A glycine, with no side chain to cover it, left an open patch on one helix of the target, AtsE. Around it lay prolines and arginines, and a neighbouring helix added histidine, aspartate and alanine to the site. The starting design, a 66-residue minibinder, laid two helices across this surface.

Target sequence: MLLAHGLVVVVLDSHDWRLLRNAGNEAVPVLAPVETPALAEAHHASGTSGQRHADADHAAAVAAWMNRQVAEHKVEHFALIAPPRVLGEVRPHLTPAVERALVKELGKDLIGRHESEILETLRESED

Starting binder sequence: DDLVGVDIEELSDEEVKYYHKEYTSRFYELKAAGRADEITDDFLDVTDRLFDEYVRRRYGPDYDNQ

Structure prediction before any mutation:
Amino acid sequence: MLLAHGLVVVVLDSHDWRLLRNAGNEAVPVLAPVETPALAEAHHASGTSGQRHADADHAAAVAAWMNRQVAEHKVEHFALIAPPRVLGEVRPHLTPAVERALVKELGKDLIGRHESEILETLRESED
Amino acid sequence: DDLVGVDIEELSDEEVKYYHKEYTSRFYELKAAGRADEITDDFLDVTDRLFDEYVRRRYGPDYDNQ
């Protein structure tokens, strides 16, 4: 896919997340890290049943952040990268406005990858 | 609608997507209102089965592999 300037890339797994932004343009894209805000603590993360809900709480908090960015006109377009089960936990929380802003979704665990590897994976993906 | 005892696998793709969103929203709505004690085991079972079916249909049956 082509990466517009200012595209915000949200990468997460069950308990961590990263933000990247295309500081370049479509011809010469460059993903630069963005400081992540603090998310609400998961006080329900005890026991096996509590662990699943804690993981879902993380996804819900990331989605809430994304919703605020679009509602406040701070982000026009998102790409979302997470393992498929984490994507399944994020998506029901997204507003229709964020779903329209979401130009790419990847069901991959890339949280530990270098920014250049994430960029290459996005550029090789369709639409 | 109450999906207790319903075979989730027989729902349409749009029904699975719709109910996954509705059950997730209700779960967090109750938690935010301090009413988590009203969440029944049957409700959680339906929520979990909707989640699994939604992910399986959207990302394929091998979503936990590679």

All structures and binding outcomes here were computer predictions, not measurements. Each step was compared with the reference, the best design up to that point.

## Step 1: position 28

The mutation was phenylalanine in place of Tyr28, a first-helix residue that hydrogen-bonded to the target's Ala56 and Asp57 and rested on Ala60 and His93. Given this change, the variant was expected to surpass the starting design, and it became the reference. Phe28 packed against the same residues, and the binder's Asp48 gained a hydrogen bond to target His53. The hydroxyl's bonds may not have repaid the cost of stripping away its water.

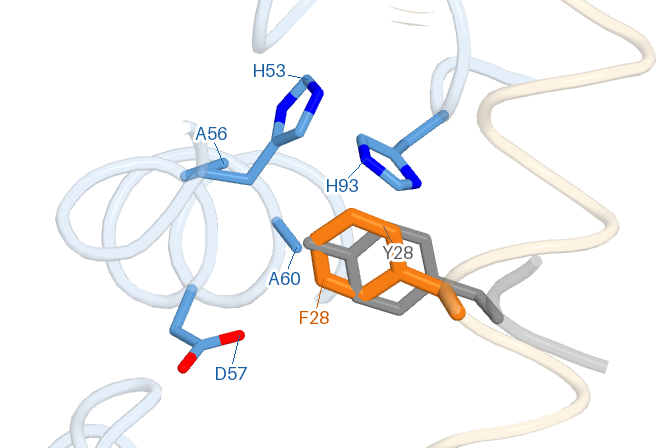
Phenylalanine (orange) in place of Tyr28 (gray), with target residues in blue, including Ala56, Asp57 and His93. Dashes in these pictures mark polar contacts in a single prediction; the discussion ignores those that don't recur across predictions.

## Step 2: position 27

Histidine went in place of Phe27, which leaned on target His53. With this applied, predicted binding weakened. His27 still met His53, but neighbouring Phe28 lost contact with the target's Ala56 and Asp57, suggesting that the polar ring supported local packing less well.

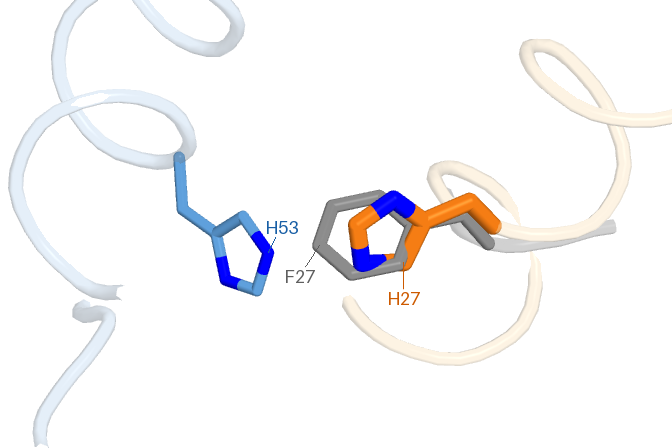
Histidine in place of Phe27, beside target His53.

## Step 3: positions 1, 21 and 28

This step put glutamate in place of Asp1, arginine in place of Lys21 and tyrosine in place of Phe28. Asp1 had no steady contact, Lys21 hydrogen-bonded to the backbone of target Pro92, and Phe28 filled the patch between target Ala56 and His93. Owing to these mutations, the modelled complex weakened. Arg21 lost the backbone bond, while Tyr28 recovered its old ones. The result agreed with step 1, though tyrosine could not be blamed alone.

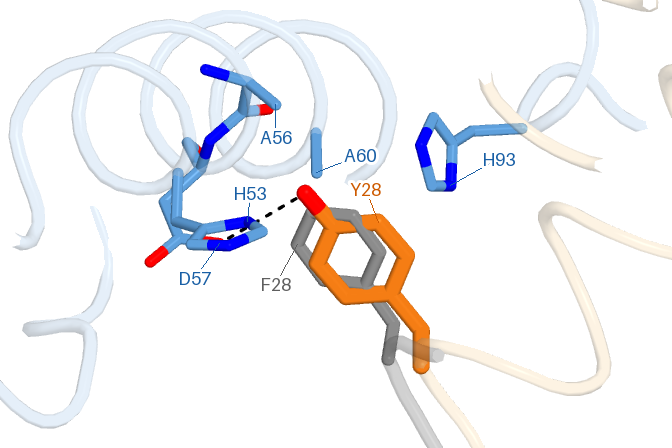
Tyrosine in place of Phe28, near target Ala56, Asp57, Ala60 and His93.

## Step 4: position 66

Tyrosine went in place of the terminal Gln66, which grazed target Lys108. Introducing it left predicted affinity about the same, and the reference stood. Tyr66 only brushed target Pro83. The bond from binder Asp48 to target His53 disappeared, so it was probably not essential.

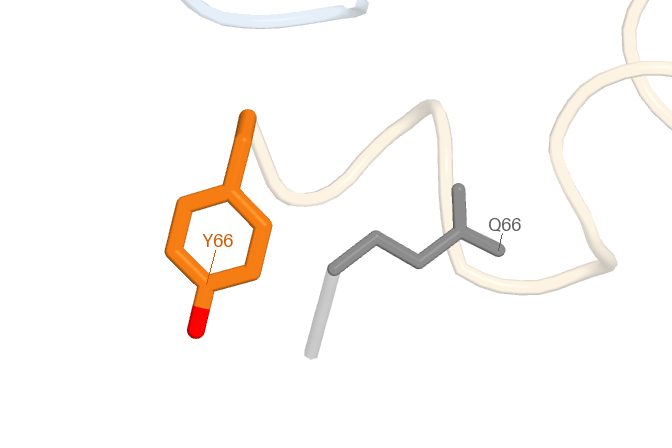
Tyrosine in place of Gln66, with the old binder laid onto the new pose and no target residue close enough to draw.

## Step 5: positions 28, 44 and 63

The mutations were histidine in place of Phe28, tyrosine in place of Leu44 and isoleucine in place of Tyr63. Phe28 occupied its patch by target Ala60, Leu44 skimmed target Ser49, and Tyr63 lay on target Pro84. Given all three, the variant was expected to fall far short of the reference. No reliable pose emerged. A polar ring at 28 may have been costly, but its effect was not isolated.

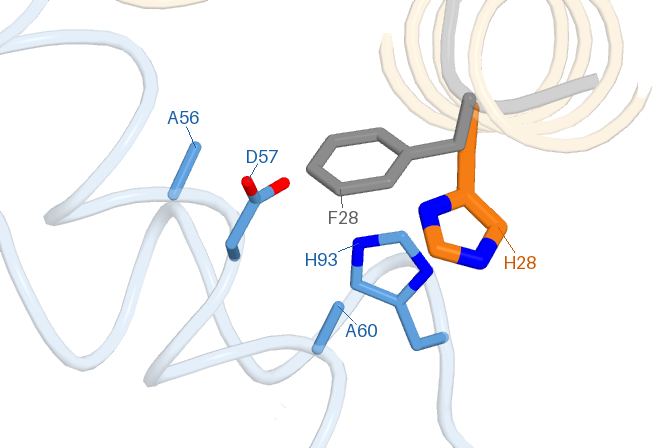
Histidine in place of Phe28, near target Ala56, Asp57, Ala60 and His93.

## Step 6: positions 36 and 58

Lysine went in place of Ala36, a loop residue just reaching target Thr48, and leucine in place of Arg58. That second-helix arginine formed a salt bridge with target Glu105 and lay against the like-charged Arg91. With both applied, predicted binding weakened sharply, and the binder could not be placed with confidence. Losing the bridge plausibly outweighed any relief from repulsion, although Lys36 might also have interfered.

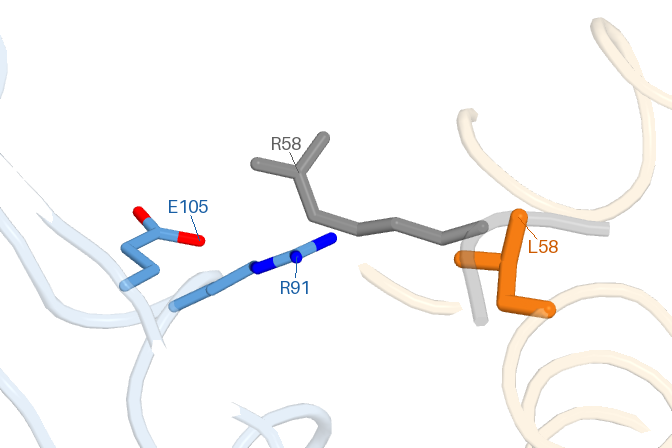
Leucine in place of Arg58, near target Arg91 and Glu105.

## Step 7: positions 31 and 41

This step put glutamine in place of Lys31, which paired with target Asp57, and asparagine in place of Asp41, which had no lasting contact. Owing to the pair, the modelled complex weakened greatly. Gln31 rested on target His44 instead, and Asn41 remained unengaged. The broken salt bridge was the likelier cause, though removing an acid near an arginine-rich surface could have contributed.

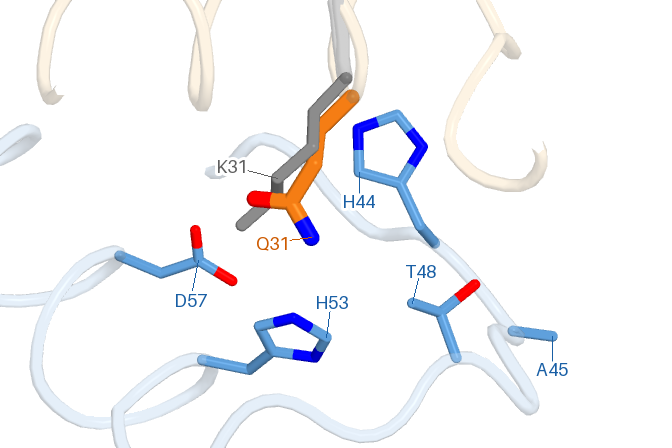
Glutamine in place of Lys31, with target His44, His53 and Asp57.

## Step 8: position 47

Tyrosine went in place of Thr47, a second-helix residue at the very edge of target His53. Introducing it raised predicted affinity, and the variant became the reference. Tyr47 packed on the histidine, apparently spanning a gap that threonine was too short to fill.

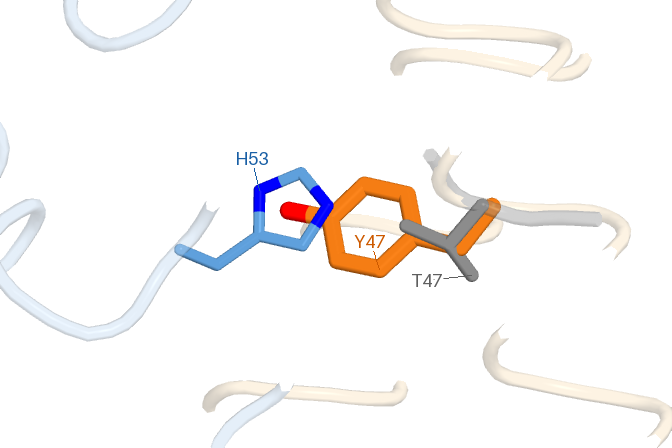
Tyrosine in place of Thr47, beside target His53.

## Step 9: positions 27, 47 and 59

The mutations were valine in place of Phe27, phenylalanine in place of Tyr47 and arginine in place of Tyr59. The first two residues flanked target His53, while Tyr59 covered the target's Pro84 and Leu87 and hydrogen-bonded to Glu105. Given this set, the variant was expected to bind far less well than the reference. Its pose was uncertain. Giving up aromatic packing at both ends of the site may have been too much.

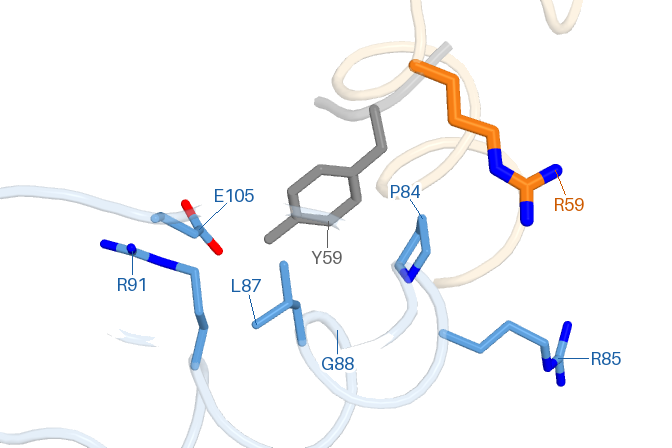
Arginine in place of Tyr59, with the variant laid onto the earlier pose near target Pro84, Leu87 and Glu105.

## Step 10: positions 17 and 20

Tyrosine went in place of Lys17, which bridged to target Glu99, and phenylalanine in place of His20, which sat on target Pro92. With both applied, predicted binding strengthened, giving a new reference. Tyr17 hydrogen-bonded to the target's Arg91 and Glu99, and Phe20 covered Gly88 as well as Pro92, while binder Lys21 lost its backbone bond. A nonpolar ring seemed well suited to the exposed glycine, but either mutation could have supplied the gain.

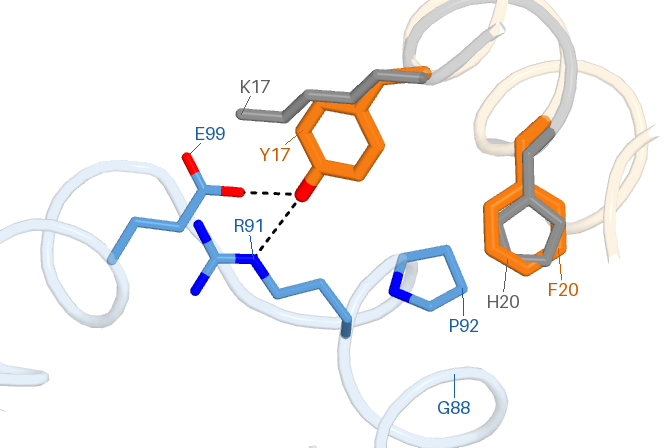
Tyrosine in place of Lys17 and phenylalanine in place of His20, with target Gly88, Arg91, Pro92 and Glu99.

## Step 11: positions 21, 63 and 64

This step put methionine in place of Lys21, arginine in place of Tyr63 and proline in place of Asp64. Lys21 touched target Pro92, Tyr63 touched target Pro84, and Asp64 had no steady partner. Owing to these changes, the modelled complex became much weaker. Met21 kept its contact, but neither Arg63 nor Pro64 engaged the target, and binder Tyr17 lost its partners. Removing the ring or stiffening the tail might have unsettled the fit.

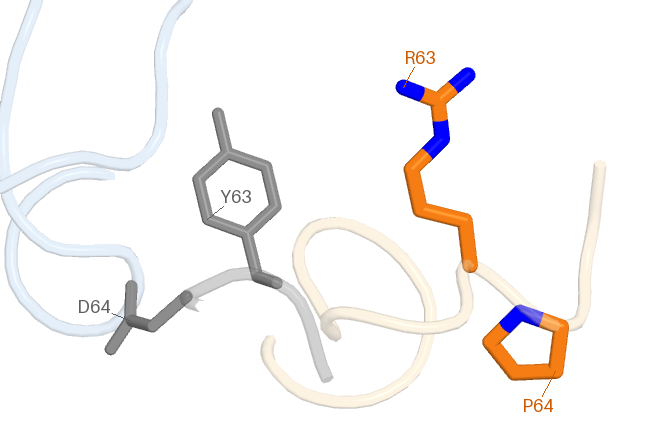
Arginine in place of Tyr63 and proline in place of Asp64, with the old binder laid onto the new pose and no target residue close enough to draw.

## Step 12: position 55

Tyrosine went in place of Val55, which nestled against the target's Pro84 and Arg85 from the second helix. Introducing it lowered predicted affinity steeply, leaving no trustworthy pose. The helices probably approached too closely here to admit a large ring.

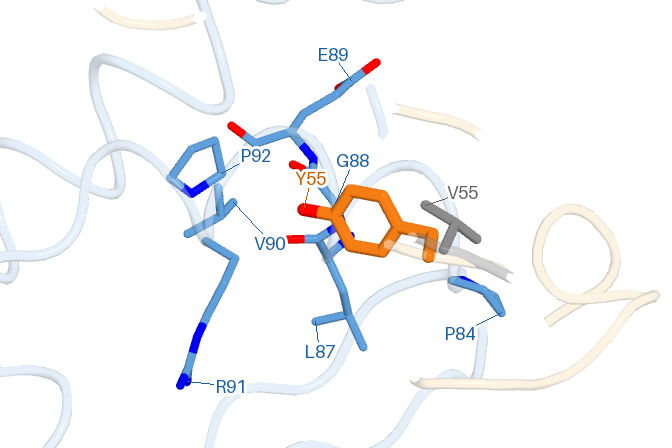
Tyrosine in place of Val55, with the variant laid onto the earlier pose near target Pro84, Leu87 and Gly88.

## Step 13: position 27

The mutation was leucine in place of Phe27, which by now rested on target Ala54. Given this change, the variant was expected to roughly equal the reference, which was retained. Leu27 kept the contact. Taken with step 2, this suggested that nonpolar character mattered more here than a ring.

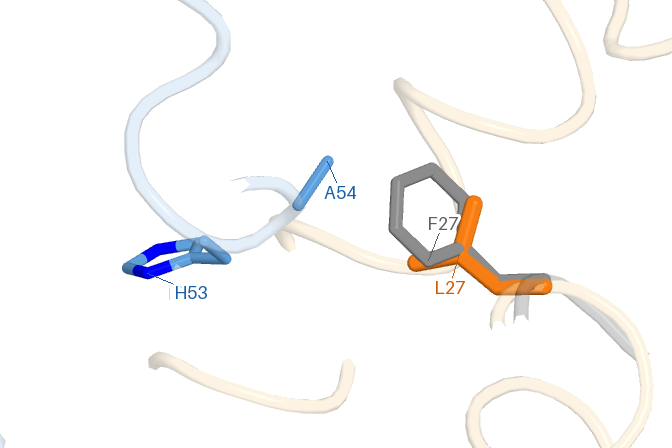
Leucine in place of Phe27, near target His53 and Ala54.

## Step 14: positions 24 and 55

Histidine went in place of Thr24, which fitted against the target's Pro92 and His93, and proline in place of Val55, on target Pro84 and Arg85. With both applied, predicted binding weakened severely, and no dependable pose was found. Proline could have distorted the second helix, and histidine could have crowded the first.

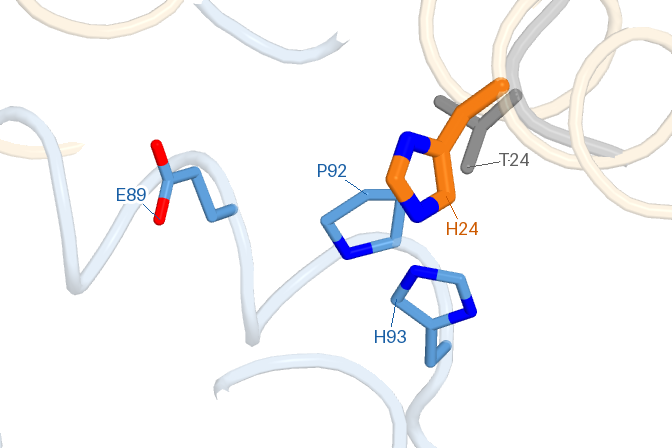
Histidine in place of Thr24, with the variant laid onto the earlier pose near target Glu89, Pro92 and His93.

## Step 15: positions 27, 41 and 51

This step put methionine in place of Phe27, glutamate in place of Asp41 and leucine in place of Phe51. Phe27 touched target Ala54, Asp41 had no steady partner, and Phe51 lay across the target's His53, Arg85, Gly88 and Glu89. Owing to the combination, the modelled complex strengthened, and it became the reference.

The pose shifted. Glu41 formed a salt bridge with target Arg52, Leu51 kept the old contacts except His53, and Met27 only grazed target Ala56. The binder's Lys31 and Ile39 reached His53, while Tyr17 let go of the target. A longer acid and a smaller central residue may together have allowed better seating.

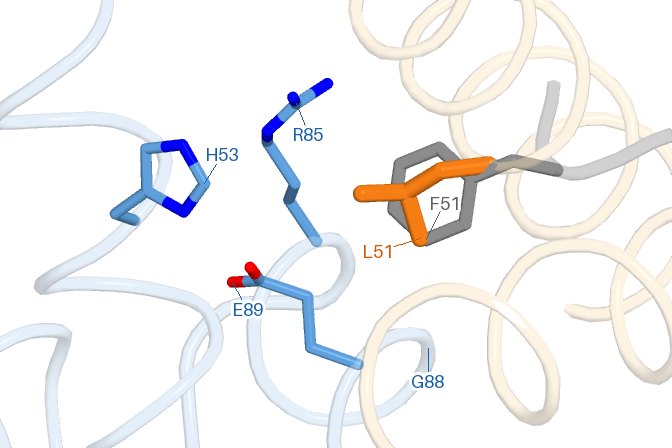
Leucine in place of Phe51, with target His53, Arg85, Gly88 and Glu89.

## Step 16: position 17

Methionine went in place of Tyr17, now without a steady contact. Introducing it kept predicted affinity about level, and the reference stayed. Met17 was equally unengaged, so this position seemed to matter little in the shifted pose.

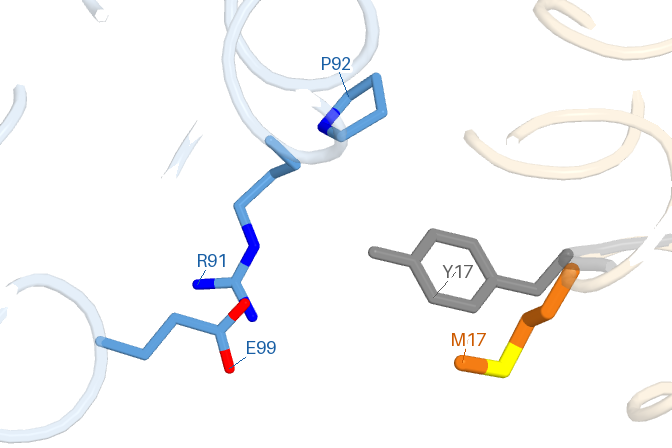
Methionine in place of Tyr17, with target Arg91, Pro92 and Glu99.

## Step 17: positions 20 and 51

The mutations were tryptophan in place of Phe20, on target Gly88 and Pro92, and histidine in place of Leu51, on target Arg85, Gly88 and Glu89. Given both, the variant was expected to fall short of the reference. Trp20 and His51 hydrogen-bonded to the backbones of target Gly88 and Arg85, respectively. However, the binder's Lys31 and Ile39 lost target His53, and its Asp48 lost the bridge to Arg85. The new bonds apparently did not compensate for those losses and for burying polar groups.

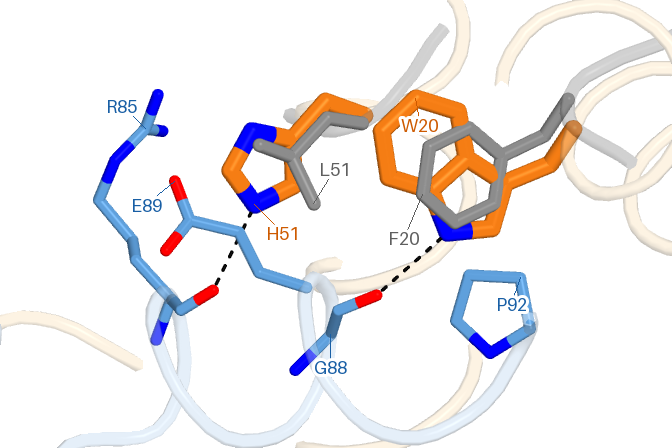
Histidine in place of Leu51 and tryptophan in place of Phe20, with target Arg85, Gly88, Glu89 and Pro92.

## What the predictions favored

The best design came from step 15 and carried the mutations of steps 1, 8, 10 and 15. It was predicted to bind far better than the start, with a confidently modelled interface.

Final binder sequence: DDLVGVDIEELSDEEVYYYFKEYTSRMFELKAAGRADEITEDFLDVYDRLLDEYVRRRYGPDYDNQ

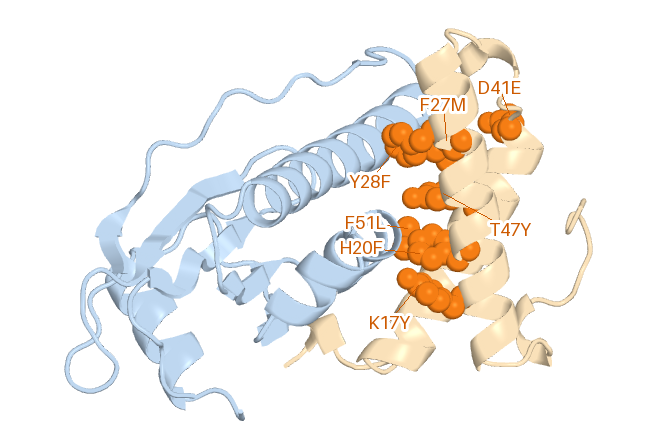
The final complex, with the target pale blue, the binder pale orange and side chains that differ from the start as orange spheres.

The predictions favored a largely nonpolar centre. Binder Phe28 covered the target's Ala56, Ala60 and His93, and did better than tyrosine. Phe20 and Leu51 covered target Gly88, though both arrived alongside other mutations. Compact Thr24 and Val55 fitted against target Pro92 and Pro84, respectively, and Ile39 and Leu44 met target His53. Tyr47 had helped at that histidine but was not among the final contacts.

Around this centre, they favored complementary charges. The binder's Glu41, Asp45, Asp48 and Asp52 faced the target's Arg52 and Arg85, binder Lys31 paired with target Asp57, and binder Arg58 and Tyr59 held target Glu105.

The clearest things to avoid were a bulky ring at binder position 55, histidine at 27 and a hydroxyl on the ring at 28. Grouped mutations also argued, less directly, against neutralizing Lys31 or Arg58, replacing Tyr59 or Tyr63, putting proline in the second helix, and trading nonpolar packing over target Gly88 for extra hydrogen bonds.